# Side-chain swaps in a minibinder against an Azospirillum putative phosphoglycerate mutase

The target was a putative phosphoglycerate mutase from Azospirillum.

Target sequence: MTDRFHFVRHGQTEDNRRGVRCGGDRDIALTEQGIEQARRAAERFRAQGHDCGLVIAGPLQRTAVTGALFAEALGVPLLSRDWLRERRLGEWNGLPIDLTRPWFAVGETPPGGESEGAFAARVLDGVEELVDPAADLLARRPLLVGSKGIGRILLHRLAGRPGVELENCEVVAFTRLSAPPGGPGRWRCDQLERLAGCAA

Starting minibinder: MKKTLKEALEELKNAKNEKEIAKALWRLMILLYKEKEKGEIDEEVKEVEKELKKYIKKNKEFVESNEFAKFFIKAYEKYSKELLKKK

Computed backbone of the complex, before any changes:
């Protein structure tokens, strides 16, 4: 039996619309468009008949509300996990993306935020819980709801695809290719392009 | 606590190496950006921005050769212009 989970980036927030940084230490709501994005993405996901028994969302409004909309559409439980919280960005919060981009490129730590290493470690520790049979999570084929930074770590570290940034409410599937000792294994990440038959 | 604009300007003037200069330049520009985003630009903001422009002109070789300084100045100018358009 092949292990599989899905990941979706939360719907649009006002910070996304304005092109400013929004870290895990900033709790901002979805826009009306973001809610509609999430409803449509949830209905598309449900209609495609994925065998998903659980939604797991990060704790902030944008991920929790997106997760609630998916869980409602699927008729499945919703859990919360702090490891799905976006990278804390401290003093970089609210700044235009380009004013901070060079500091990200060299791995600078935002004052009052998380280092790149600490963020990656937190996410990977969360994946270790996800794949642990004792946690009883992966067997339920969960849909994870997180932010852009979480998606980047998962795509890079599990699927070997660095530099990929998901759009709001973009859903991807992770299928395990191997389970080497002492780790989460290698994964293939697939866009749900079969959803493209849906005009939305 | 946030630094005052004049304190940030003095830190830039007193920076002693390329790394300190790039960081101080960035800090001054984000403080200026934040003040302009709040609303009306008072005389202190105008004066500090004038001094920033003088610093950049005086240190043109560094600004044009240091990739961080060059990038930050370009980004700051872009976003400052965008703020004016939203009035």
């Amino acid at each position: 039996m092949t292990d599989r989970f899905h990941f979706v980036r939360h719907g649009q927030t006002e910070d996304n619309r304005r092109g400013v940084r929004c870290g895990g230490d900033r709790d901002i709501a979805l826009t009306e468009q973001g809610i509609e994005q999430a409803r449509r993405a949830a209905e598309r996901f449900r209609a495609q008949g994925h065998d998903c028994g659980l939604v797991i969302a990060g704790p902030l409004q944008r991920t929790a509300v997106t997760g609630a909309l998916f869980a409602e559409a699927l008729g499945v439980p919703l859990l919360s996990r702090d490891w799905l919280r976006e990278r804390r960005l401290g003093e970089w919060n609210g700044l235009p993306i380009d004013l901070t981009r060079p500091w990200f490129a060299v791995g600078e730590t935002p004052p009052g935020g998380e280092s790149e290493g600490a963020f990656a470690a937190r996410v990977l520790d969360g994946v270790e819980e996800l794949v642990d049979p004792a946690a009883d999570l992966l067997a339920r084929r969960p849909l994870l709801v997180g932010s852009k930074g979480i998606g980047r770590i998962l795509l890079h570290r599990l699927a070997g695809r660095p530099g990929v940034e998901l759009e709001n409410c973009e859903v991807v599937a992770f299928t395990r290719l191997s389970a080497p000792p002492g780790g989460p294994g290698r994964w293939r990440c697939d866009q749900l392009e079969r959803l493209a038959g849906c005009a939305a | 606590m946030k630094k005052t604009l004049k304190e940030a300007l003095e830190e830039l003037k007193n920076a002693k190496n390329e790394k300190e200069i790039a960081k101080a330049l960035w800090r001054l520009m984000i403080l200026l950006y934040k003040e302009k985003e709040k609303g009306e630009i008072d005389e202190e903001v105008k004066e500090v921005e004038k001094e920033l422009k003088k610093y950049i002109k005086k240190n043109k070789e560094f600004v044009e050769s240091n990739e961080f300084a060059k990038f930050f100045i370009k980004a700051y100018e872009k976003y400052s212009k965008e703020l004016l358009k939203k009035k």

All structures and binding effects here were predicted rather than measured, and they could be mistaken.

## Design 1: Lys23Arg + Ile30Val

Both swaps were in the binder's second helix. Lys23 lay against target Trp103 and formed a salt bridge with target Glu108, while Ile30 rested on target Leu95. The double variant was predicted to be a better binder than the starting design, and it became the baseline.

Arg23 and Val30 kept the same partners. Elsewhere, the hydrogen bond from binder Tyr79 moved from the side chain of target Asp98 to its backbone. Arginine's flat guanidinium group may suit a site between an indole and a carboxylate, but neither swap was tested alone, so the credit could not be assigned.

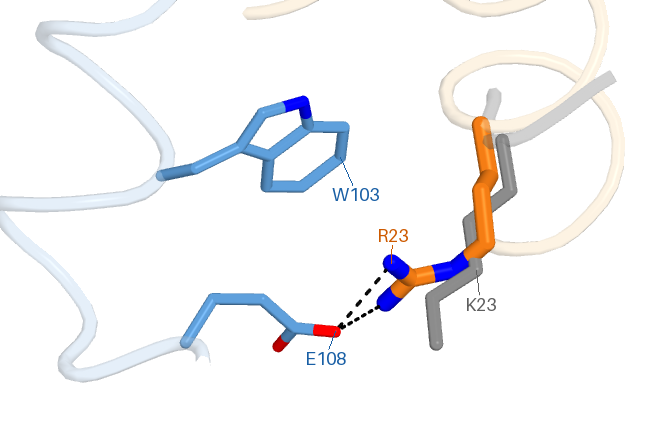
Lys23Arg beside target Trp103 and Glu108, with the old side chain in gray, the new one in orange and the target's residues in blue. In every panel, a dashed line is a polar contact in that particular model; the text follows the consensus of the predictions, so the two can differ.

## Design 2: Trp26Phe

Binder Trp26, in the same helix, touched target Trp103 and donated a hydrogen bond to the backbone of target Leu99. According to the structural model, Trp26Phe decreased binding, and the baseline stayed as it was.

Phe26 contacted target Trp92, Leu99 and Trp103, but had no ring NH to donate. Binder Arg27 and Lys34 picked up polar contacts with target Glu91, while Ala75 and Tyr79 lost contacts around target Asp98 and Leu99. In this background, the new interactions apparently did not make up for those lost.

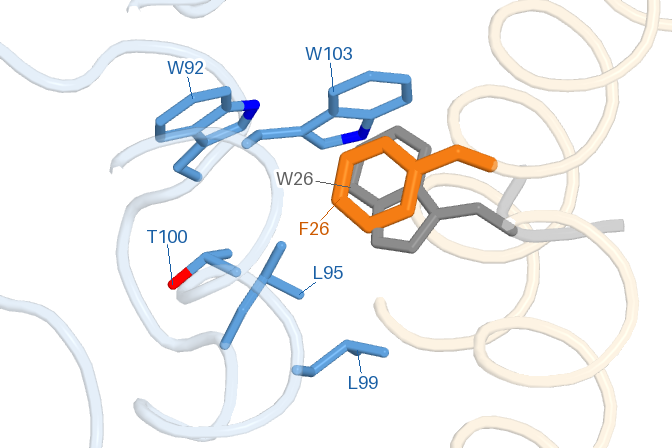
Trp26Phe among target Trp92, Leu95, Leu99, Thr100 and Trp103.

## Design 3: Phe72Asp

Phe72, in the binder's fifth helix, sat against target Pro102 and Trp103. In this binder, Phe72Asp boosted predicted binding, and the swap was carried forward.

Asp72 formed a hydrogen bond with target Trp103, whose indole NH is a natural donor for a carboxylate. Binder Ala22 also reached Trp103, Trp26 reached target Thr100, and Arg27 paired with target Glu108, although Tyr79 lost its bond to the target's Asp98 backbone and its contact with Leu99. The gain probably came from the new hydrogen bond, perhaps helped by a closer fit of the second helix once the bulky ring was gone.

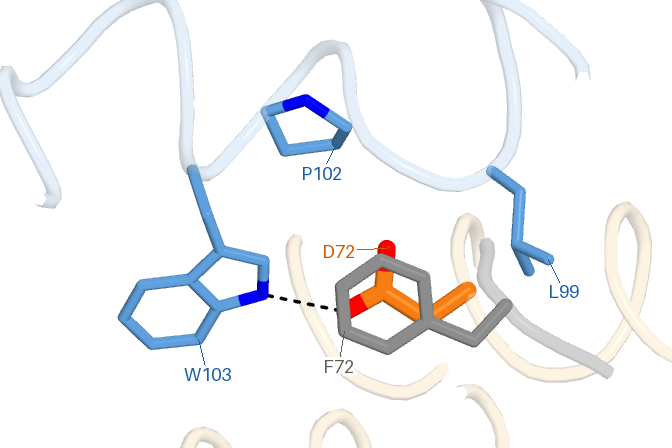
Phe72Asp next to target Leu99, Pro102 and Trp103.

## Design 4: Trp26Gln + Arg27Asn

Binder Trp26 now lay among target Trp92, Thr100, Trp103 and Glu108, still bonded to the Leu99 backbone, and Arg27 made its salt bridge with Glu108. In the double variant, predicted recognition of the target was far poorer than in the baseline, and both swaps were dropped.

The model could not place the binder reliably, so there were no new contacts to interpret. Losing an aromatic ring from a largely hydrophobic site was a plausible cause, but the neighboring positive charge had been removed too.

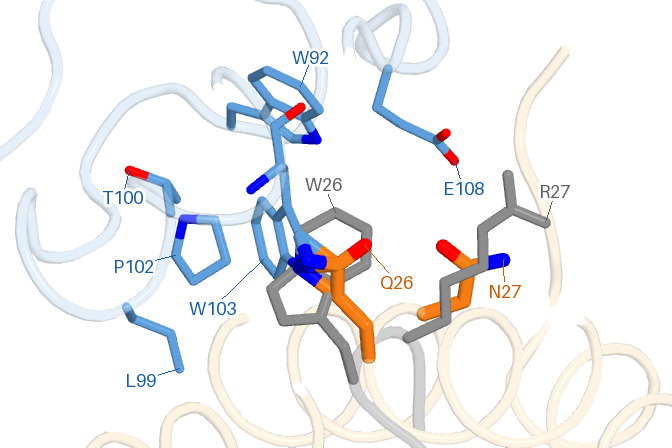
Trp26Gln + Arg27Asn, with target Trp92, Leu99, Thr100, Trp103 and Glu108.

## Design 5: Trp26Phe

This swap was now made in a binder carrying Asp72, where Trp26 bonded to the target's Leu99 backbone and touched Trp92, Thr100, Trp103 and Glu108. With Trp26Phe, the modelled complex seemed more tightly bound, and this design became the baseline.

Phe26 nestled among target Trp92, Leu99, Thr100 and Trp103. Binder Arg27 switched its salt bridge from target Glu108 to Glu91, which binder Lys34 gave up as a salt-bridge partner, and also reached target Pro111. Binder Tyr79 regained a hydrogen bond to target Asp98.

Only residue 72 distinguished this sequence from design 2, so the value of the swap depended on that position. Perhaps, with Asp72 holding target Trp103, the smaller ring could settle in without loosening the fifth helix.

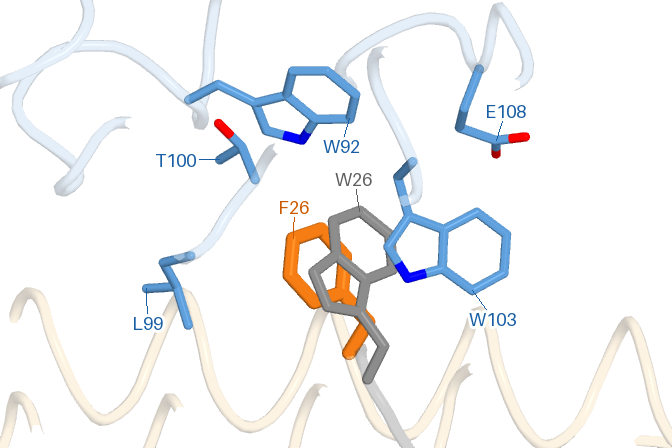
Trp26Phe in the Asp72 background, surrounded by target Trp92, Leu99, Thr100, Trp103 and Glu108.

## Design 6: Lys34Arg + Tyr76Phe

Binder Lys34, further along the second helix, lay across target Glu91 and Leu95 and bonded to the Glu91 backbone. Tyr76, in the fifth helix, only grazed target Leu99. Against the baseline, the pair was predicted to be weaker and was not kept.

Arg34 retained the backbone bond and added one to the backbone of target Asn93, while Phe76 remained marginal. However, binder Glu37 lost its salt bridge with target Arg18, and Phe26 lost touch with target Leu99. The extra hydrogen bond may have come at the cost of nearby fit, though either swap could have been responsible.

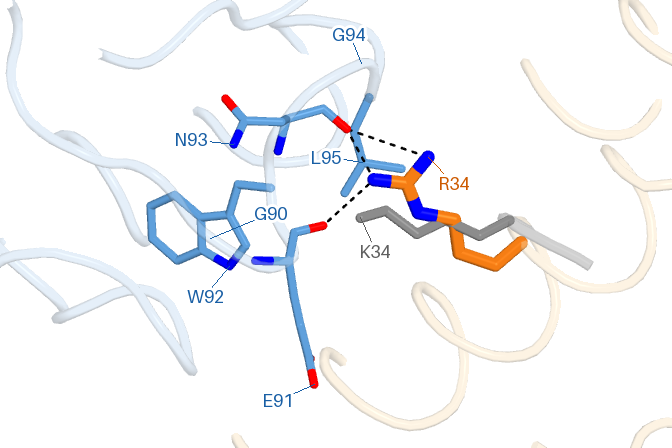
Lys34Arg beside the target stretch from Gly90 to Leu95.

## Design 7: Phe68Ile

Phe68, in the binder's fifth helix, covered target Pro102, Trp103 and Val106. The Phe68Ile variant was a worse binder than the baseline in the prediction, so phenylalanine stayed.

Ile68 still met Pro102 and Trp103 but no longer reached Val106, and binder Arg27 slipped off target Pro111. Isoleucine is hydrophobic too, but it was probably too short to span this patch as the ring had.

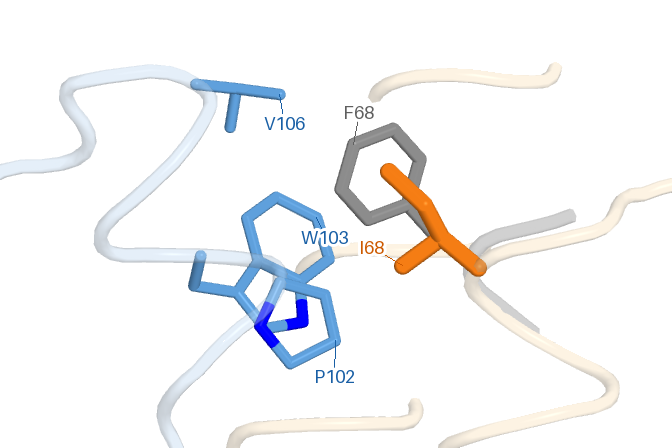
Phe68Ile facing target Pro102, Trp103 and Val106.

## Design 8: Leu31Ala

Leu31, in the binder's second helix, leaned on target Glu91. According to the model, Leu31Ala left binding essentially unaffected, and the baseline was retained.

Ala31 made no persistent contact. Binder Arg27 left target Glu91 and Pro111 to pair with Glu108, and target Leu99 touched binder Tyr33 instead of Phe26. A leucine against a charged side chain probably contributed little, and Arg27 seemed able to use either glutamate.

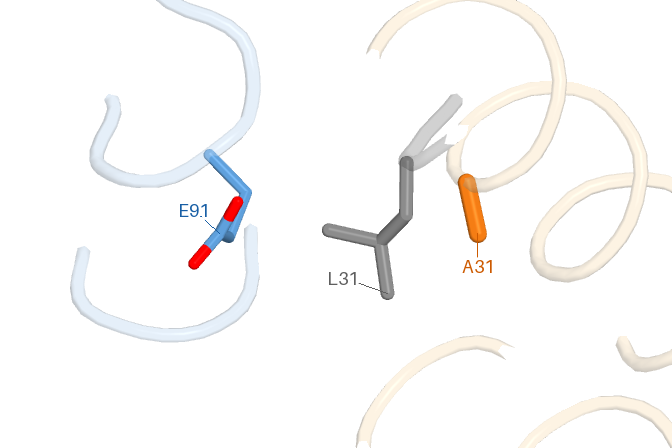
Leu31Ala near target Glu91.

## Design 9: Tyr79Ile

Tyr79, in the binder's fifth helix, rested on target Pro96, Asp98 and Leu99 and formed a hydrogen bond with Asp98. Tyr79Ile sharply reduced predicted binding and was discarded.

Ile79 kept only the Pro96 contact. The helix appeared to shift, with binder Ala75 moving from target Leu99 to Asp98 and Phe71 meeting target Arg101. Tyrosine likely suited this spot because it offered both a broad ring and a hydroxyl for the carboxylate, and isoleucine supplied neither.

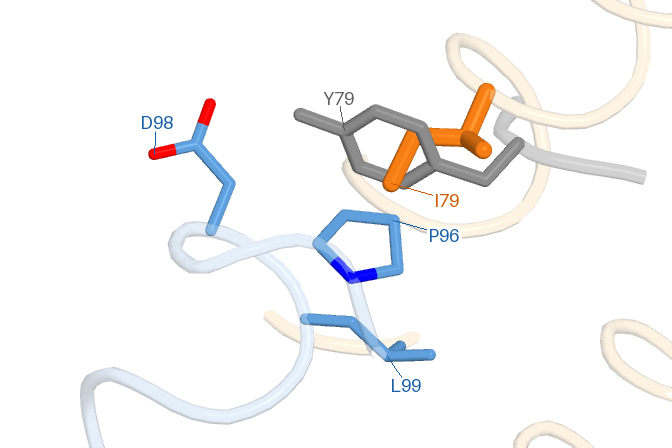
Tyr79Ile against target Pro96, Asp98 and Leu99.

## Design 10: Phe26Ala

Binder Phe26 occupied the site lined by target Trp92, Leu99, Thr100 and Trp103. In the Phe26Ala variant, computed recognition of the target fell far below that of the baseline, which was left unchanged.

No trustworthy binding arrangement emerged. A methyl group would leave most of this site empty, and together with design 4, the result suggested that the position needed a large hydrophobic ring.

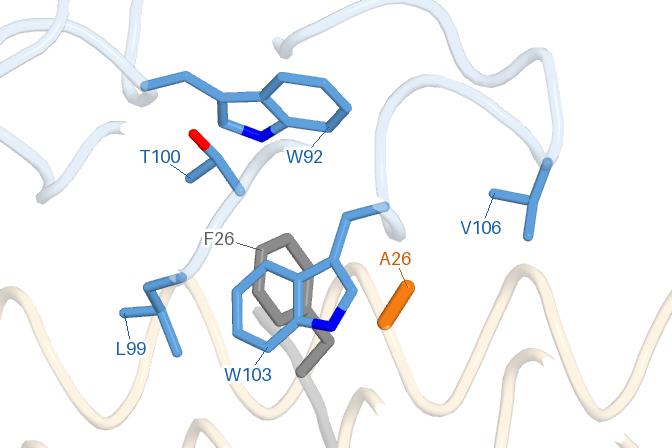
Phe26Ala with target Trp92, Leu99, Thr100, Trp103 and Val106.

## Design 11: Glu49Lys

Glu49, in the binder's third helix, had no lasting contact with the target. With Glu49Lys, the predicted complex seemed much more loosely bound, and the swap was rejected.

Lys49 did not engage the target either, so the contacts did not explain the result. Reversing a charge in this lysine-rich binder might have disturbed its own fold, but that was only a guess.

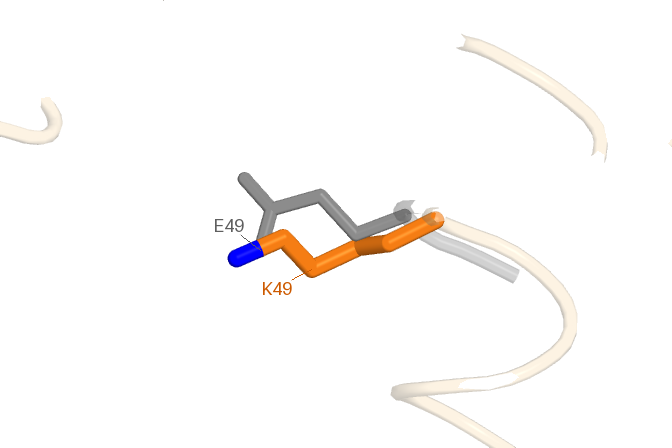
Glu49Lys, with no target residue close enough to be drawn.

## Design 12: Lys34Arg + Tyr79Ile

These swaps replaced the binder lysine lying on target Glu91 and Leu95 and the binder tyrosine covering target Pro96, Asp98 and Leu99. Compared with the baseline, the combination was predicted to be much weaker and was set aside.

Arg34 again bonded to the backbones of target Glu91 and Asn93, Ile79 again touched only Pro96, and binder Arg27 lost its salt bridge with Glu91. Tyr79Ile had produced a large drop by itself, so it was probably the main cause, and the arginine did not rescue it.

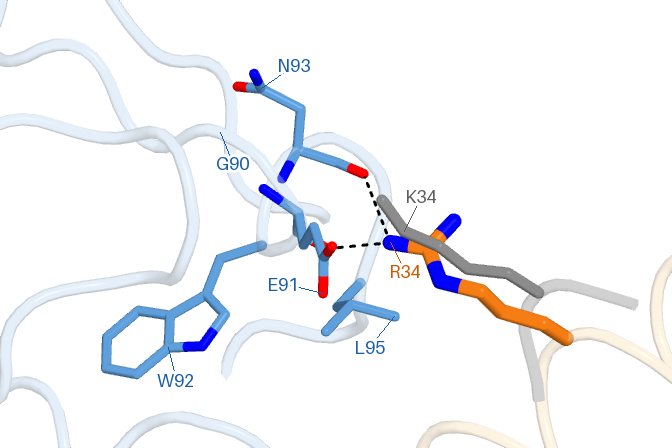
Lys34Arg near target Gly90, Glu91, Trp92, Asn93 and Leu95.

## Design 13: Arg27Tyr + Val30Ala

Binder Arg27 paired with target Glu91 and touched Pro111, while Val30 sat on target Leu95. The double variant was modelled as a worse binder than the baseline, and neither swap was adopted.

Tyr27 kept the Pro111 contact and formed hydrogen bonds with target Trp92 and Glu108, but the salt bridge was gone. Ala30 still touched Leu95, whereas binder Tyr33 no longer did. The lost charge, thinner coverage of Leu95, or both could have accounted for the decline.

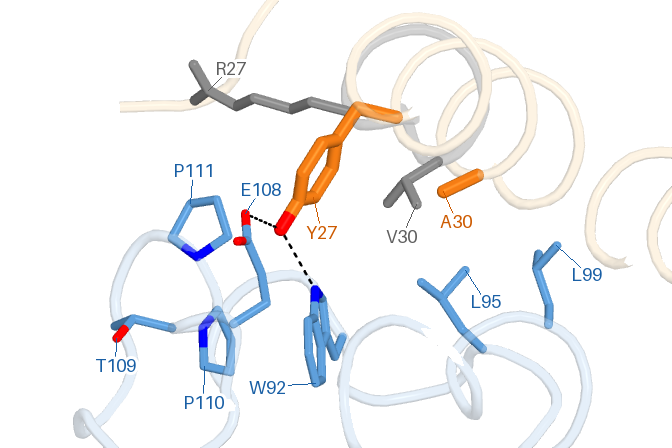
Arg27Tyr + Val30Ala, with target Trp92, Leu95, Glu108 and Pro111.

## Design 14: Asp72Val

Binder Asp72 accepted a hydrogen bond from target Trp103. In the structural model, Asp72Val greatly decreased binding, so aspartate remained.

The binder's position on the target became too uncertain to read. Valine could neither accept the hydrogen bond nor offer the broad surface of the original phenylalanine, and its branched side chain is a poor helix former. Simply making this residue small was apparently not enough.

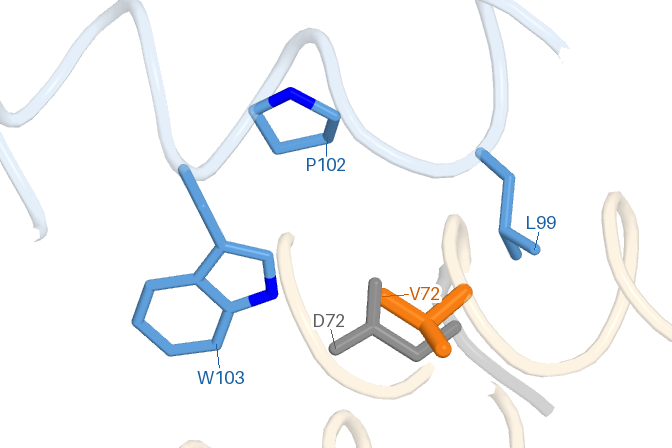
Asp72Val beside target Leu99, Pro102 and Trp103.

## Design 15: Lys34Tyr

Binder Lys34 stretched over target Leu95 and Glu91 to bond with the Glu91 backbone. Lys34Tyr severely reduced predicted binding and was not carried forward.

The model found no convincing way to seat this variant. A rigid, neutral ring may have been unable to follow the lysine's path along the target loop.

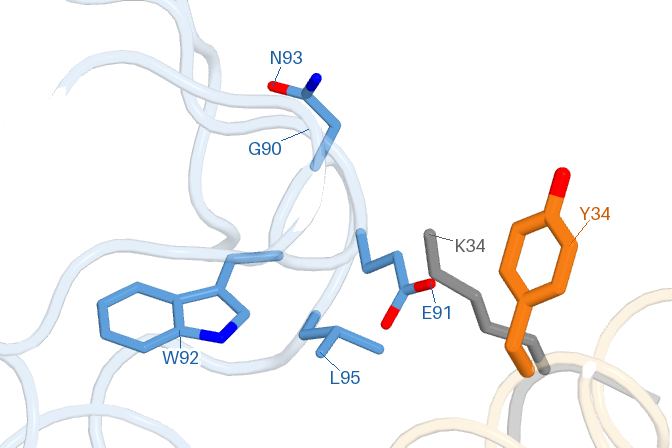
Lys34Tyr with target Gly90, Glu91, Trp92, Asn93 and Leu95.

## Design 16: Lys34Ser

Here the same lysine, with its backbone bond to target Glu91 and its contact with Leu95, was exchanged for a small polar residue. Predicted recognition was poorer than in the baseline, though the drop was milder than with tyrosine, and Lys34 was kept.

Ser34 only brushed Glu91 and Leu95, and target Leu99 traded binder Phe26 for Tyr33. Serine presumably fitted but was too short to make the bond. Of the residues tried here, lysine seemed to balance reach and slimness best.

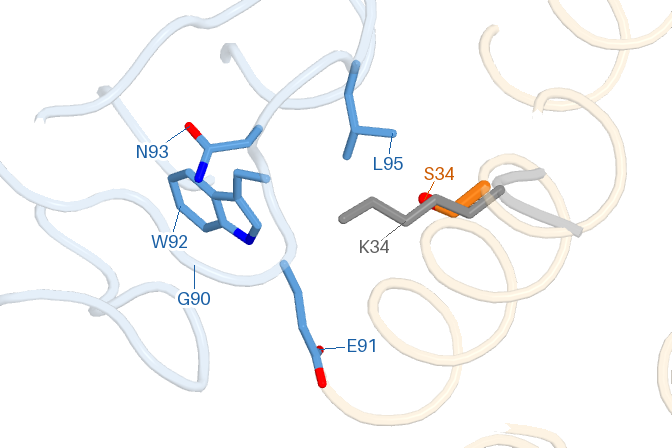
Lys34Ser opposite target Gly90, Glu91, Trp92, Asn93 and Leu95.

## Design 17: Lys19Glu

Lys19, near the start of the binder's second helix, touched target Trp103. With Lys19Glu, the modelled complex seemed about as tightly bound as before, and the baseline stood.

Glu19 had no stable target contact, while binder Lys34 gained a hydrogen bond to the backbone of target Asn93. The lost contact was probably peripheral, since several other binder residues already surrounded Trp103.

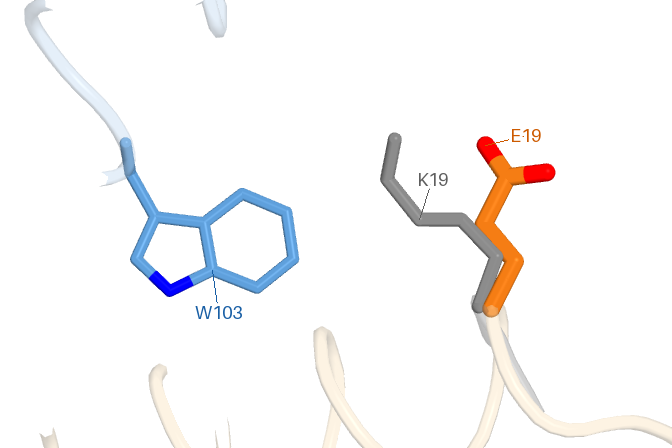
Lys19Glu near target Trp103.

## Design 18: Lys70Asp + Tyr79Ile

Both positions were in the binder's fifth helix. Lys70 made no sustained target contact, whereas Tyr79 lay on target Pro96, Asp98 and Leu99 and bonded to Asp98. Relative to the baseline, the pair was computed to be far weaker and was dropped.

No dependable arrangement of the complex was obtained. Losing Tyr79 was probably sufficient for a large decline. Lys70Asp may have added to it, since the earlier Ile79 designs could still be placed, but it was never tested alone.

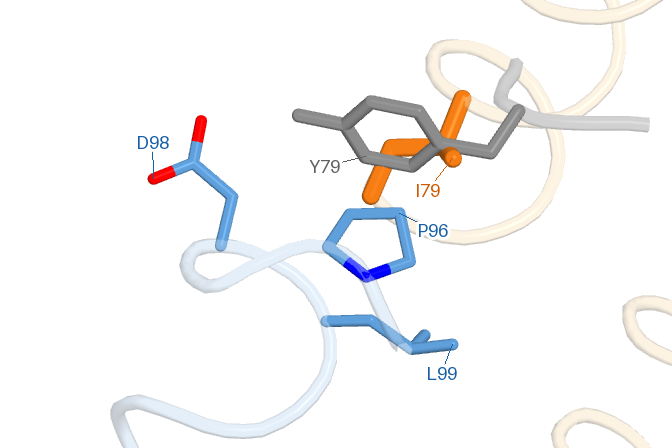
Tyr79Ile with target Pro96, Asp98 and Leu99.

## The best design

The best design overall was design 5, carrying Lys23Arg + Trp26Phe + Ile30Val + Phe72Asp. It was predicted to bind far better than the starting minibinder, and its interface was modelled with confidence.

Final sequence: MKKTLKEALEELKNAKNEKEIARALFRLMVLLYKEKEKGEIDEEVKEVEKELKKYIKKNKEFVESNEFAKFDIKAYEKYSKELLKKK

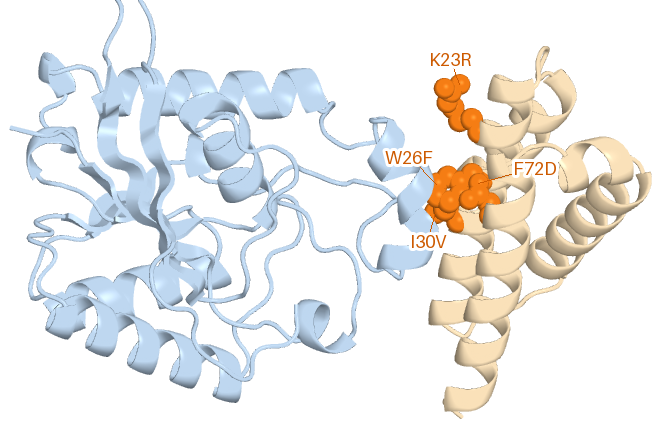
The whole final complex, with the target in pale blue, the binder in pale orange and the side chains that differ from the start as orange spheres.

## What this target wants from a binder

The predictions favored a binder whose second and fifth helices covered the target surface running from Glu91 to Pro111. At its center, they favored an aromatic ring at binder position 26, set among target Trp92, Leu99, Thr100 and Trp103, together with aspartate at 72 to accept a hydrogen bond from Trp103. These choices were linked, as phenylalanine beat tryptophan at 26 only once Asp72 was present.

Around that core, the models preferred binder Tyr79 for target Pro96, Asp98 and Leu99, Phe68 for its reach to target Val106, and a long, flexible Lys34 for the target's Glu91 backbone. Binder Arg23 and Arg27 supplied positive charge for target Glu108 and Glu91, and Val30 covered target Leu95, although these positions were only ever changed in pairs. Positions 19 and 31 tolerated the swaps tried.

The predictions argued against removing the rings at binder positions 26, 68 and 79, placing valine at 72, or putting tyrosine or serine at 34. They also disfavored Glu49Lys, so a position away from the interface could not be assumed free to change.